# Reading a nanobody interface on an IrrE-like domain

The surface this nanobody covers is a mostly helical patch, with charged and hydrophobic side chains side by side, on an IrrE N-terminal-like domain-containing protein from a Gammaproteobacteria bacterium. All structures and changes in binding described here are computed, and none has been measured.

Target sequence: MSFYLQVPDLVEYCRTELKIPDTTLISIEYEDLSDEGVKGWAIDSAEDGEYDIEIDRNLGQEETLMTVCHEMVHVSQMYHGKEIDEEEAVEKEKILLDGFNQFQAYQYELNV

Starting nanobody: EVQLVESGGGLVQAGGSLRLSCVASGIDISSNSMAWYRQPPGNERDWVATILKVLTLYADSVKGRFTVSRDNAKNTLYLQMNSLEPEDTATYYCWDLYNSIWGQGTLVTVSS

Modelled complex:
């Protein structure tokens, strides 16, 4: 089953934690980035309040979700007018994903 | 500017209890997800617990023994640690997810 189905919920979790309002447009695309040497990147779109995230479609499940978290940190940095800080993104990506996975497990237990 | 200051650590016998405090300034702790982490001697920092707006999540190793709470009037995060074990020996840090800010840590030593 496609783990890409988790990505919208992960994006919403990251918005809450990183204070990115739901009125900010975030587009996620899956592209072959193997020749670019990156797992993903975030781009400040030419339109105000819009951001594009590209994720390497060759990544496995965990690395895809981790890279989404990583790029969401960069969206938050850009949204809040901060300098891009790769160290912050690396620091937060695992914490965000682990928190998301535990939050999803908690919600599942409540519904079962 | 955001600052987090932990306190309440010390030496305690196995089976004992401690309450750690994390006093925040420059931030309203009710607005952010806050967490406790710990770093055992010679090891990496481990997640202990996270407090969100509506729920608190705990690592399996501390469930039922540790409780996180907030006192919004004092802008303070607490970690109540009961039934302490030697494996709980660590420096304990509070952490503000959004600001990516750590406190200085407070050492807890649990003797057998």
């Amino acid at each position: 089953m496609s783990f890409y189905l988790q990505v919208p919920d992960l994006v919403e979790y990251c918005r809450t934690e990183l204070k990115i309002p739901d009125t900010t447009l975030i587009s996620i695309e899956y592209e072959d980035l193997s020749d670019e040497g990156v797992k993903g990147w975030a781009i400040d779109s030419a339109e105000d309040g819009e951001y594009d995230i590209e994720i390497d479609r060759n990544l496995g499940q965990e690395e895809t979700l981790m890279t989404v978290c990583h790029e969401m940190v960069h969206v938050s940095q850009m949204y809040h007018g901060k300098e891009i800080d790769e160290e912050e993104a690396v620091e937060k990506e695992k914490i965000l994903l682990d928190g998301f996975n535990q939050f999803q497990a908690y919600q599942y237990e409540l519904n079962v | 500017e955001v600052q987090l200051v932990e306190s309440g650590g010390g030496l305690v016998q196995a089976g004992g209890s401690l309450r750690l405090s994390c006093v925040a300034s420059g931030i309203d702790i009710s607005s952010n997800s806050m967490a406790w982490y710990r770093q055992p001697p010679g090891n990496e920092r481990d997640w202990v617990a996270t407090i969100l707006k509506v729920l608190t999540l705990y690592a399996d190793s501390v469930k039922g023994r540790f409780t996180v709470s907030r006192d919004n009037a004092k802008n303070t995060l607490y970690l109540q640690m009961n039934s302490l074990e030697p494996e709980d020996t660590a420096t304990y840090y509070c952490w503000d997810l959004y600001n990516s800010i750590w406190g200085q840590g407070t050492l807890v030593t649990v003797s057998s």

Residues are numbered sequentially along each chain, without an antibody numbering scheme. Every edit is in the binder, and each variant is built on and compared with the template, meaning the best design so far.

## L52Y

The binder's L52, in CDR2, packs against the target's F103. Assume L52Y is introduced: is binding predicted to drop?

No, it is predicted to rise sharply. Y52 packs on the target's I95 and G99 and hydrogen-bonds to their backbone. Glycine has no side chain to cover the helix, which probably lets the ring and its hydroxyl come close. This variant becomes the template.

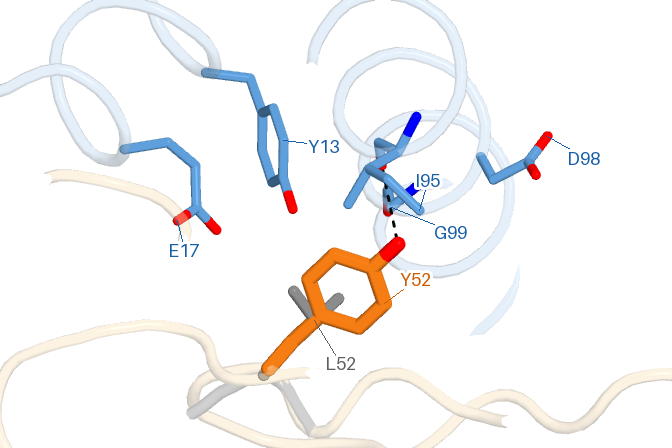
L52Y near the target's I95 and G99, with the old binder laid onto the new pose; the old side chain is gray, the new one orange and target residues blue. Each close-up shows one of several predicted models, with close polar atoms joined by dashes; some don't hold up in repeat predictions, and the text doesn't count them.

## S31T

In CDR1, the binder's S31 only grazes the target's K19. How would you characterise the effect of S31T?

Neutral: predicted binding is about the same. T31 also just brushes K19, so the added methyl group seems to have little to act on. The template keeps serine.

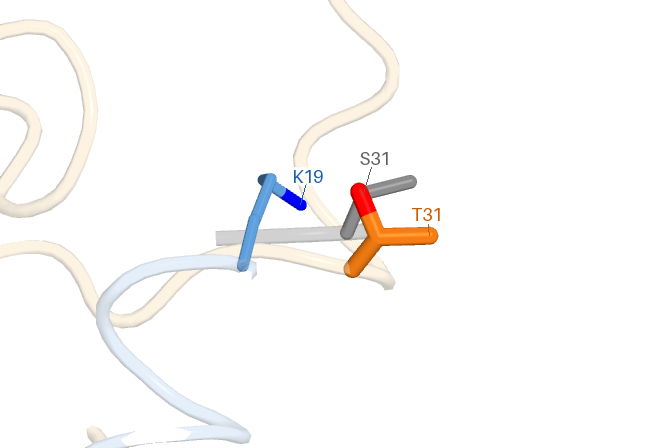
S31T beside the target's K19.

## Y52R

The binder's Y52 lies against the target's I95 and G99, bonded to their backbone. Does Y52R hurt binding?

Yes, it is predicted to hurt. R52 packs on the target's Y13 and forms a salt bridge with E17, while the binder's L57 loses its hold on the target's D98 and Q102. An exposed charge pair apparently cannot replace the tyrosine's fit against the helix.

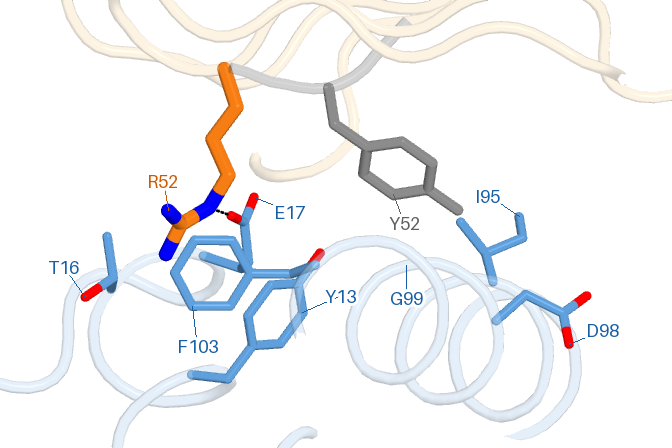
Y52R among the target's Y13, E17, I95 and G99.

## Y52R/L55Y/L97Y

Besides Y52 on the target's I95 and G99, this variant alters L55 in CDR2, which packs on the target's Q102 and Y106, and L97 in CDR3, which packs on its K92 and I95. Which better describes Y52R/L55Y/L97Y: a stronger binder than the template, or a weaker one?

A much weaker one, by prediction. No reliable pose emerges, so there are no new contacts to read. Y52R is unfavourable alone, but the shares of the two new tyrosines cannot be separated.

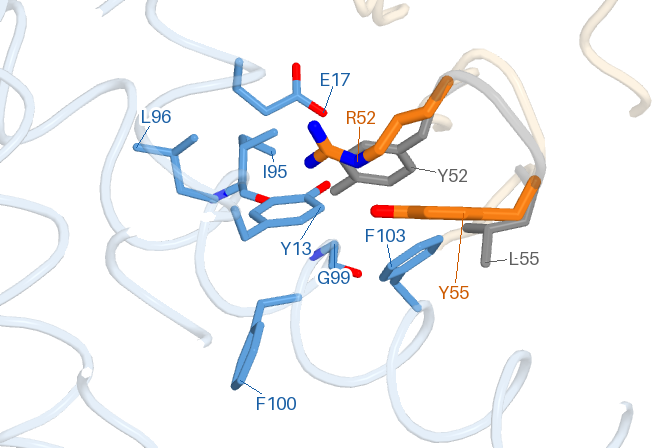
Y52R and L55Y laid onto the earlier design's pose, near the target's I95, G99 and F103.

## S100E

The binder's S100, in CDR3, hydrogen-bonds to the target's E88 and K92 and packs on E88. Is the S100E variant a stronger binder?

No, it is predicted to be far weaker. E100 packs on E88 and K92 but loses the hydrogen bonds, and its negative charge sits near the target's D85 and E88. Repulsion probably contributes, and the longer side chain may too.

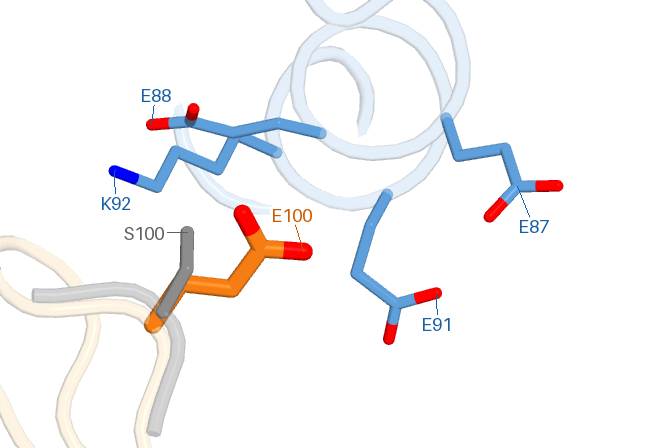
S100E with the target's E87, E88, E91 and K92.

## W95Q

The binder's W95, in CDR3, rests on the target's E91, K92 and I95. Claim: the W95Q variant and the template bind about equally. True or false?

False; the variant is predicted to bind far worse. Q95 hardly reaches I95, and the binder's Y52 also comes away from the target's I95 and G99. The broad indole ring likely covers this helix in a way that a slim polar side chain cannot.

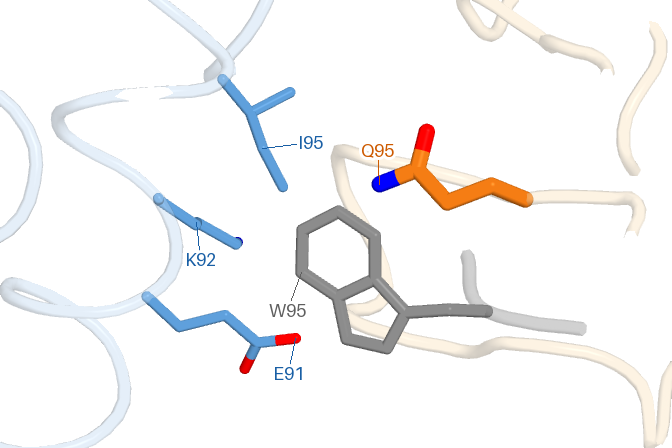
W95Q facing the target's E91, K92 and I95.

## S100K

The binder's S100 bonds to both the acidic E88 and the basic K92 of the target. Suppose S100K is introduced: is binding expected to drop?

Yes, it is predicted to drop steeply, and the complex cannot be placed with confidence. Since both charges fare badly here, the position may simply suit a short, neutral side chain.

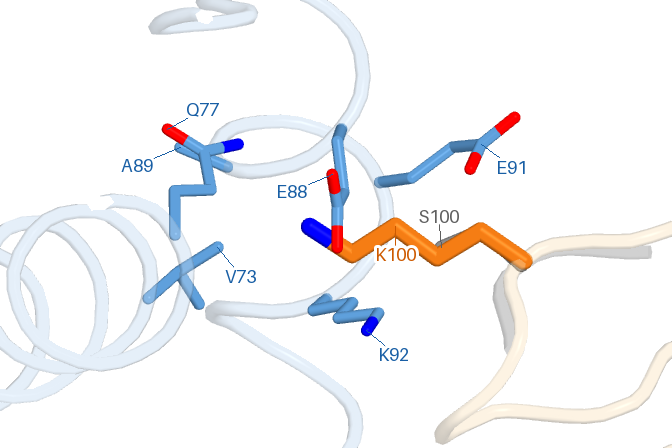
S100K laid onto the earlier design's pose, near the target's E88, E91 and K92.

## Y98F

The binder's Y98, in CDR3, packs on the target's L18, K19 and H80. It also hydrogen-bonds to H80 and, through its own backbone, to the target's K92. How would you characterise the effect of Y98F?

Favourable: predicted binding improves. F98 keeps the packing and the backbone bond, giving up only the bond to H80. Perhaps that bond does not repay the cost of stripping water from the hydroxyl. The template now carries L52Y/Y98F.

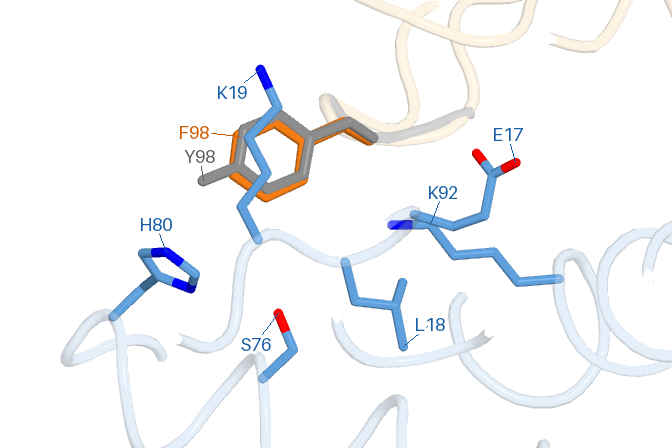
Y98F among the target's L18, K19, H80 and K92.

## L97F

The binder's L97 packs on the target's K92 and I95, with a backbone hydrogen bond to K92. Does L97F hurt binding?

Yes, the prediction is that it hurts badly. F97 keeps those contacts and also reaches the target's E17, L18 and L96, but the binder's Y52 loses its backbone bonds to the target's I95 and G99. In this template, the larger ring seems to gain its packing at the tyrosine's expense.

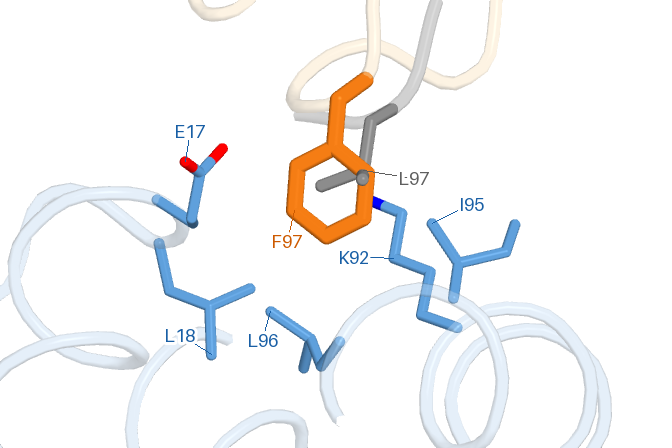
L97F with the target's E17, L18, K92, I95 and L96.

## Y52L/L55P/S100N

In the template, Y52 bonds to the target's I95 and G99, L55 packs on its Q102 and Y106, and S100 bonds to its E88 and K92. Is Y52L/L55P/S100N better described as stronger or weaker?

Far weaker, as modelled. L52 packs on the target's E17 and I95, P55 on G99 and Q102, and N100 on E88, but none makes a hydrogen bond. Undoing L52Y is a likely cause, though the other edits may add to the loss.

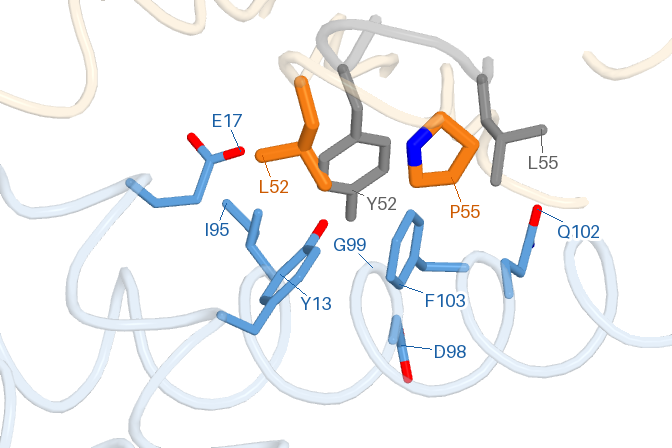
Y52L and L55P near the target's E17, I95, G99 and Q102.

## L97N

The binder's L97 sets its hydrophobic side chain against the target's K92 and I95. Is the L97N variant a stronger binder?

No, it is expected to be much weaker. N97 keeps the backbone bond to K92 and gains a hydrogen bond to the target's E17, but the packing disappears. The binder's Y52 again loses its bonds to the helix. A small polar group appears to be a poor exchange for hydrophobic contact here.

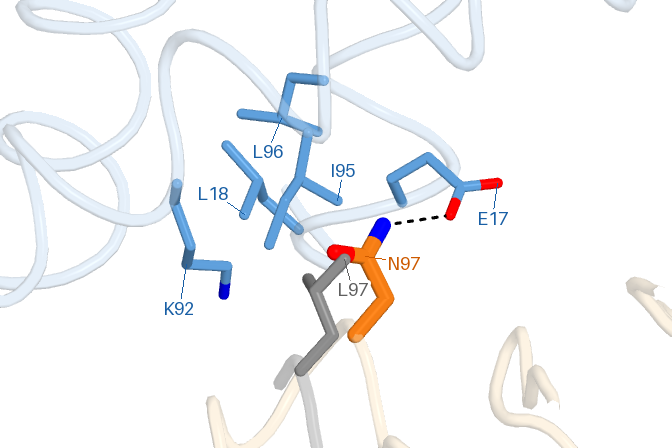
L97N with the target's E17, K92 and I95.

## Y52L/L55P/F98Y

The binder's Y52 sits on the target's I95 and G99, L55 on its Q102 and Y106, and F98 on its L18, K19 and H80. Claim: Y52L/L55P/F98Y binds about as well as the template. True or false?

False; it is computed to bind far worse. L52 and P55 merely skim the target's E17 and F103 respectively. Y98 regains the bond to the target's H80 but lacks the backbone bond to K92. Reversing two favourable edits could explain the result, leaving the proline's role uncertain.

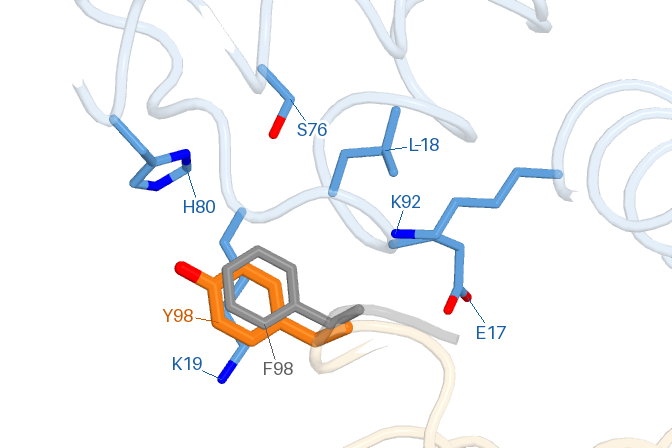
F98Y beside the target's L18, K19, H80 and K92.

## Y52F

The binder's Y52 offers both a ring and a hydroxyl to the target's I95 and G99. Assume Y52F is introduced: is binding predicted to drop?

Yes, it is predicted to drop. F52 packs on the target's Y13 and E17 instead, with no bonds to the helix backbone. As only the hydroxyl is removed, that group probably holds the ring in place.

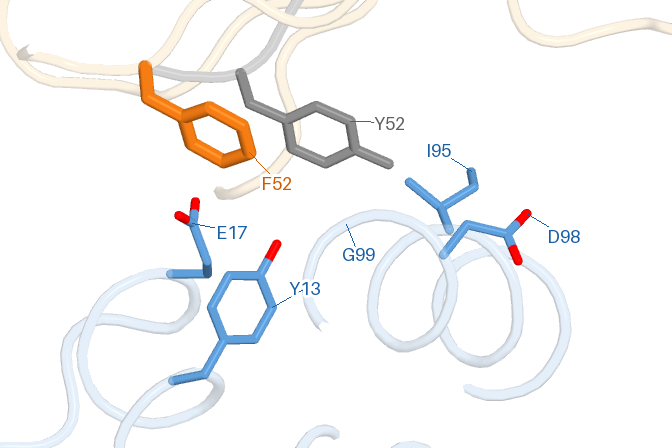
Y52F among the target's Y13, E17, I95 and G99.

## N32H/L55G/L97F

The binder's N32, in CDR1, hydrogen-bonds to the target's K19. L55 packs on the target's Q102 and Y106, and L97 on its K92 and I95. How would you characterise the effect of N32H/L55G/L97F?

Favourable: modelled binding improves. H32 keeps the bond to K19, and F97 spreads over the target's E17, L18, K92, I95 and L96, this time without dislodging the binder's Y52. G55 scarcely meets Q102, but the neighbouring V54 gains a backbone bond to it. The binder's S100 loses contact with the target's E88.

L97F alone is strongly unfavourable, so its companions evidently matter. Glycine may let CDR2 adjust, but no variant isolates L55G or N32H. All three edits join the template.

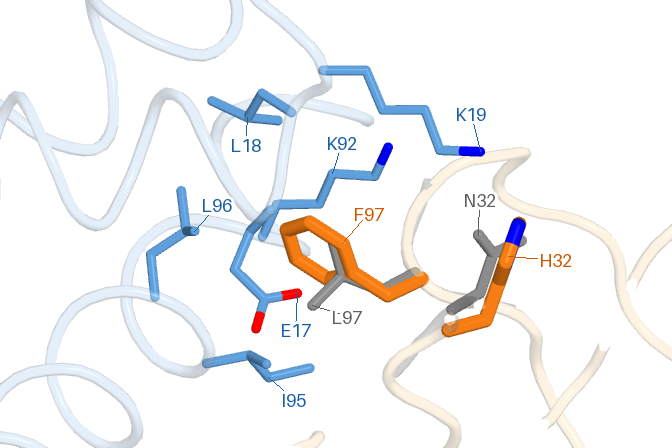
L97F and N32H with the target's E17, L18, K19, K92, I95 and L96.

## T50I/V54M/F98L

The binder's T50 lightly touches the target's I95, V54 bonds through its backbone to the target's Q102 and packs on Y106, and F98 covers the target's L18, K19 and H80. Does T50I/V54M/F98L hurt binding?

Yes, it is predicted to hurt a great deal. I50 packs on I95, but M54 keeps only the Y106 contact and L98 no longer reaches H80. The binder's H32 also loses its bond to K19. The missing ring at position 98 may matter, though no single edit can be blamed.

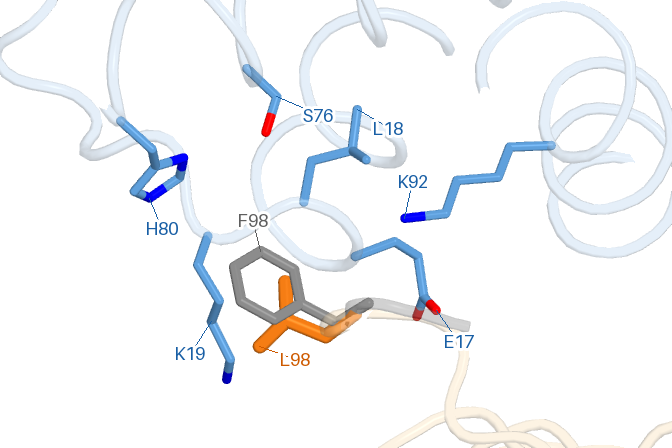
F98L near the target's L18, K19 and H80.

## F97H

The binder's F97 lies among the target's E17, L18, K92, I95 and L96. Which better describes F97H: stronger than the template, or weaker?

Much weaker in the prediction, with no dependable pose to inspect. Histidine keeps a ring but makes it polar. Together with L97N, this suggests that the site needs a hydrophobic side chain.

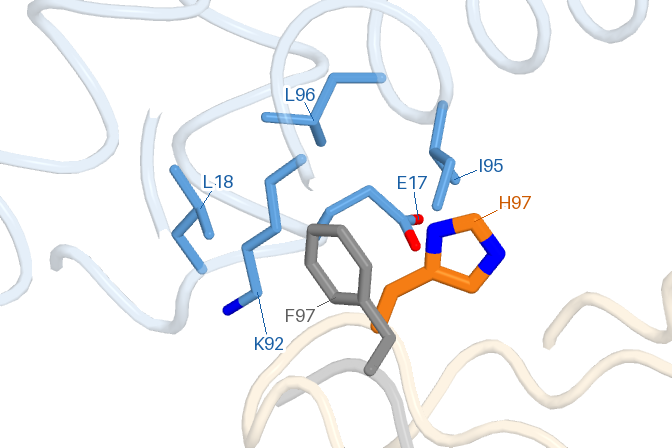
F97H with the target's L18, K92, I95 and L96.

## H32G/Y52T/K53T

The binder's H32 bonds to the target's K19, Y52 bonds to the backbone of its I95 and G99, and K53 just brushes its T16. Is the H32G/Y52T/K53T variant a stronger binder?

No, it is predicted to be far weaker. G32 and T53 make only glancing contact, and T52 packs on the target's F103. The binder's V54 also leaves the target's Q102 and Y106. Threonine is probably too short to stand in for tyrosine, although the edits cannot be judged separately.

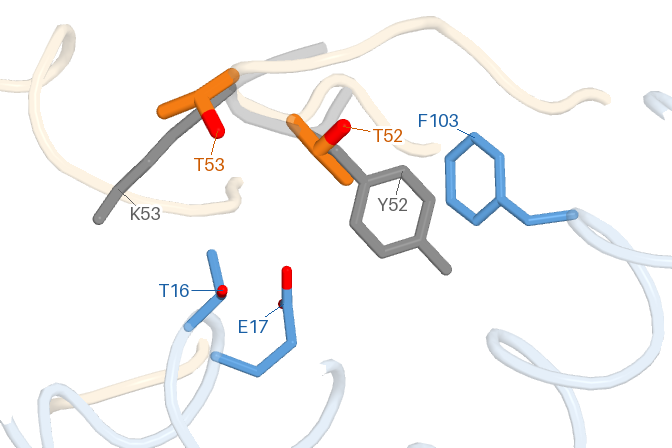
Y52T and K53T near the target's T16, E17 and F103, with the old binder laid onto the new pose.

## S33A

The binder's S33, in CDR1, hydrogen-bonds to the target's E17. Claim: S33A binds about as well as the template. True or false?

False; its predicted binding is worse. A33 makes little contact with E17 and has no hydroxyl to offer the carboxylate, so the lost bond is the likely cause.

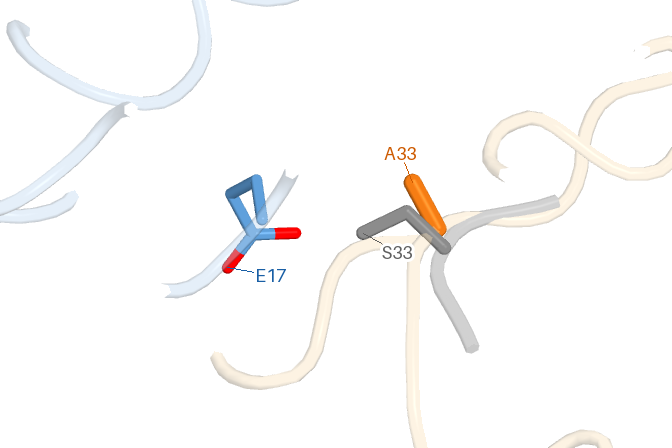
S33A beside the target's E17.

## S33N

The binder's S33 reaches the target's E17 with a short hydroxyl side chain. Suppose S33N is introduced: is binding predicted to drop?

Yes, it is predicted to fall sharply. N33 still hydrogen-bonds to E17, so the contacts do not explain the loss. The larger amide may fit poorly.

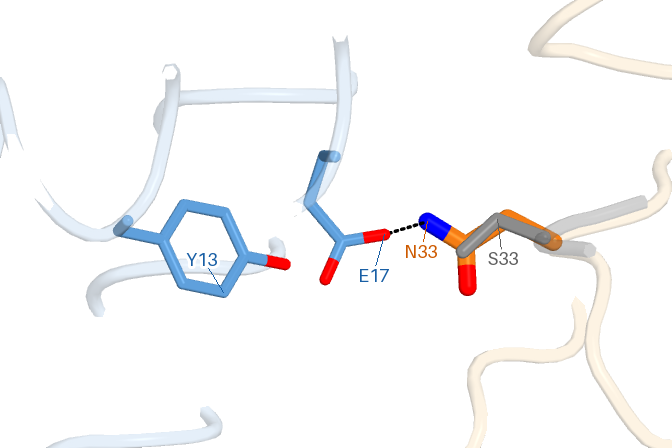
S33N with the target's Y13 and E17.

## The best design and what the target favours

The best design is the template carrying N32H/L52Y/L55G/L97F/Y98F. Its interface is modelled with confidence, and it is predicted to bind far better than the starting nanobody.

Final sequence: EVQLVESGGGLVQAGGSLRLSCVASGIDISSHSMAWYRQPPGNERDWVATIYKVGTLYADSVKGRFTVSRDNAKNTLYLQMNSLEPEDTATYYCWDFFNSIWGQGTLVTVSS

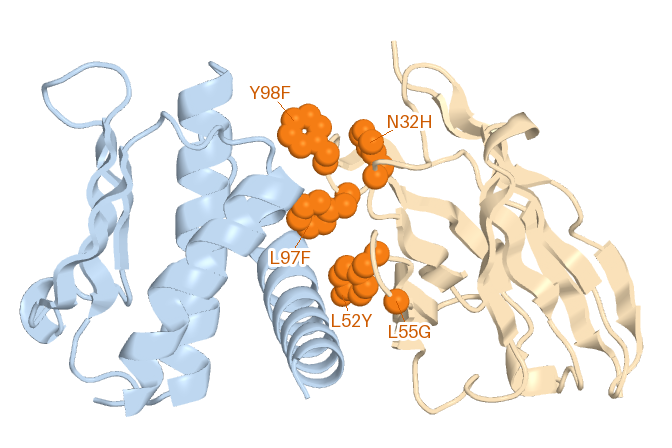
The whole final complex, with the target pale blue, the binder pale orange and the side chains that differ from the start as orange spheres.

The predictions favour aromatic side chains at the centre of this interface. The binder's position 52 suits tyrosine, whose hydroxyl reaches the backbone of the target's I95 and G99. Position 95 suits tryptophan, lying over the target's K92 and I95. Position 98 suits phenylalanine, against the target's L18, K19 and H80. Position 97 needs a hydrophobic side chain, with phenylalanine favoured over leucine only in the company of N32H/L55G.

Around this core, the predictions favour serine at the binder's positions 33 and 100, bonded to the target's E17 and K92 respectively. The binder's H32 bonds to the target's K19, and V54 and L57 cover the helix bearing the target's D98, Q102 and Y106, though none of these three is tested alone. Position 31 accepts serine or threonine.

The predictions disfavour either charge at position 100, polar side chains at 95 and 97, alanine or asparagine at 33, and any added contact that comes at the cost of the binder's Y52 bonds to the target's backbone.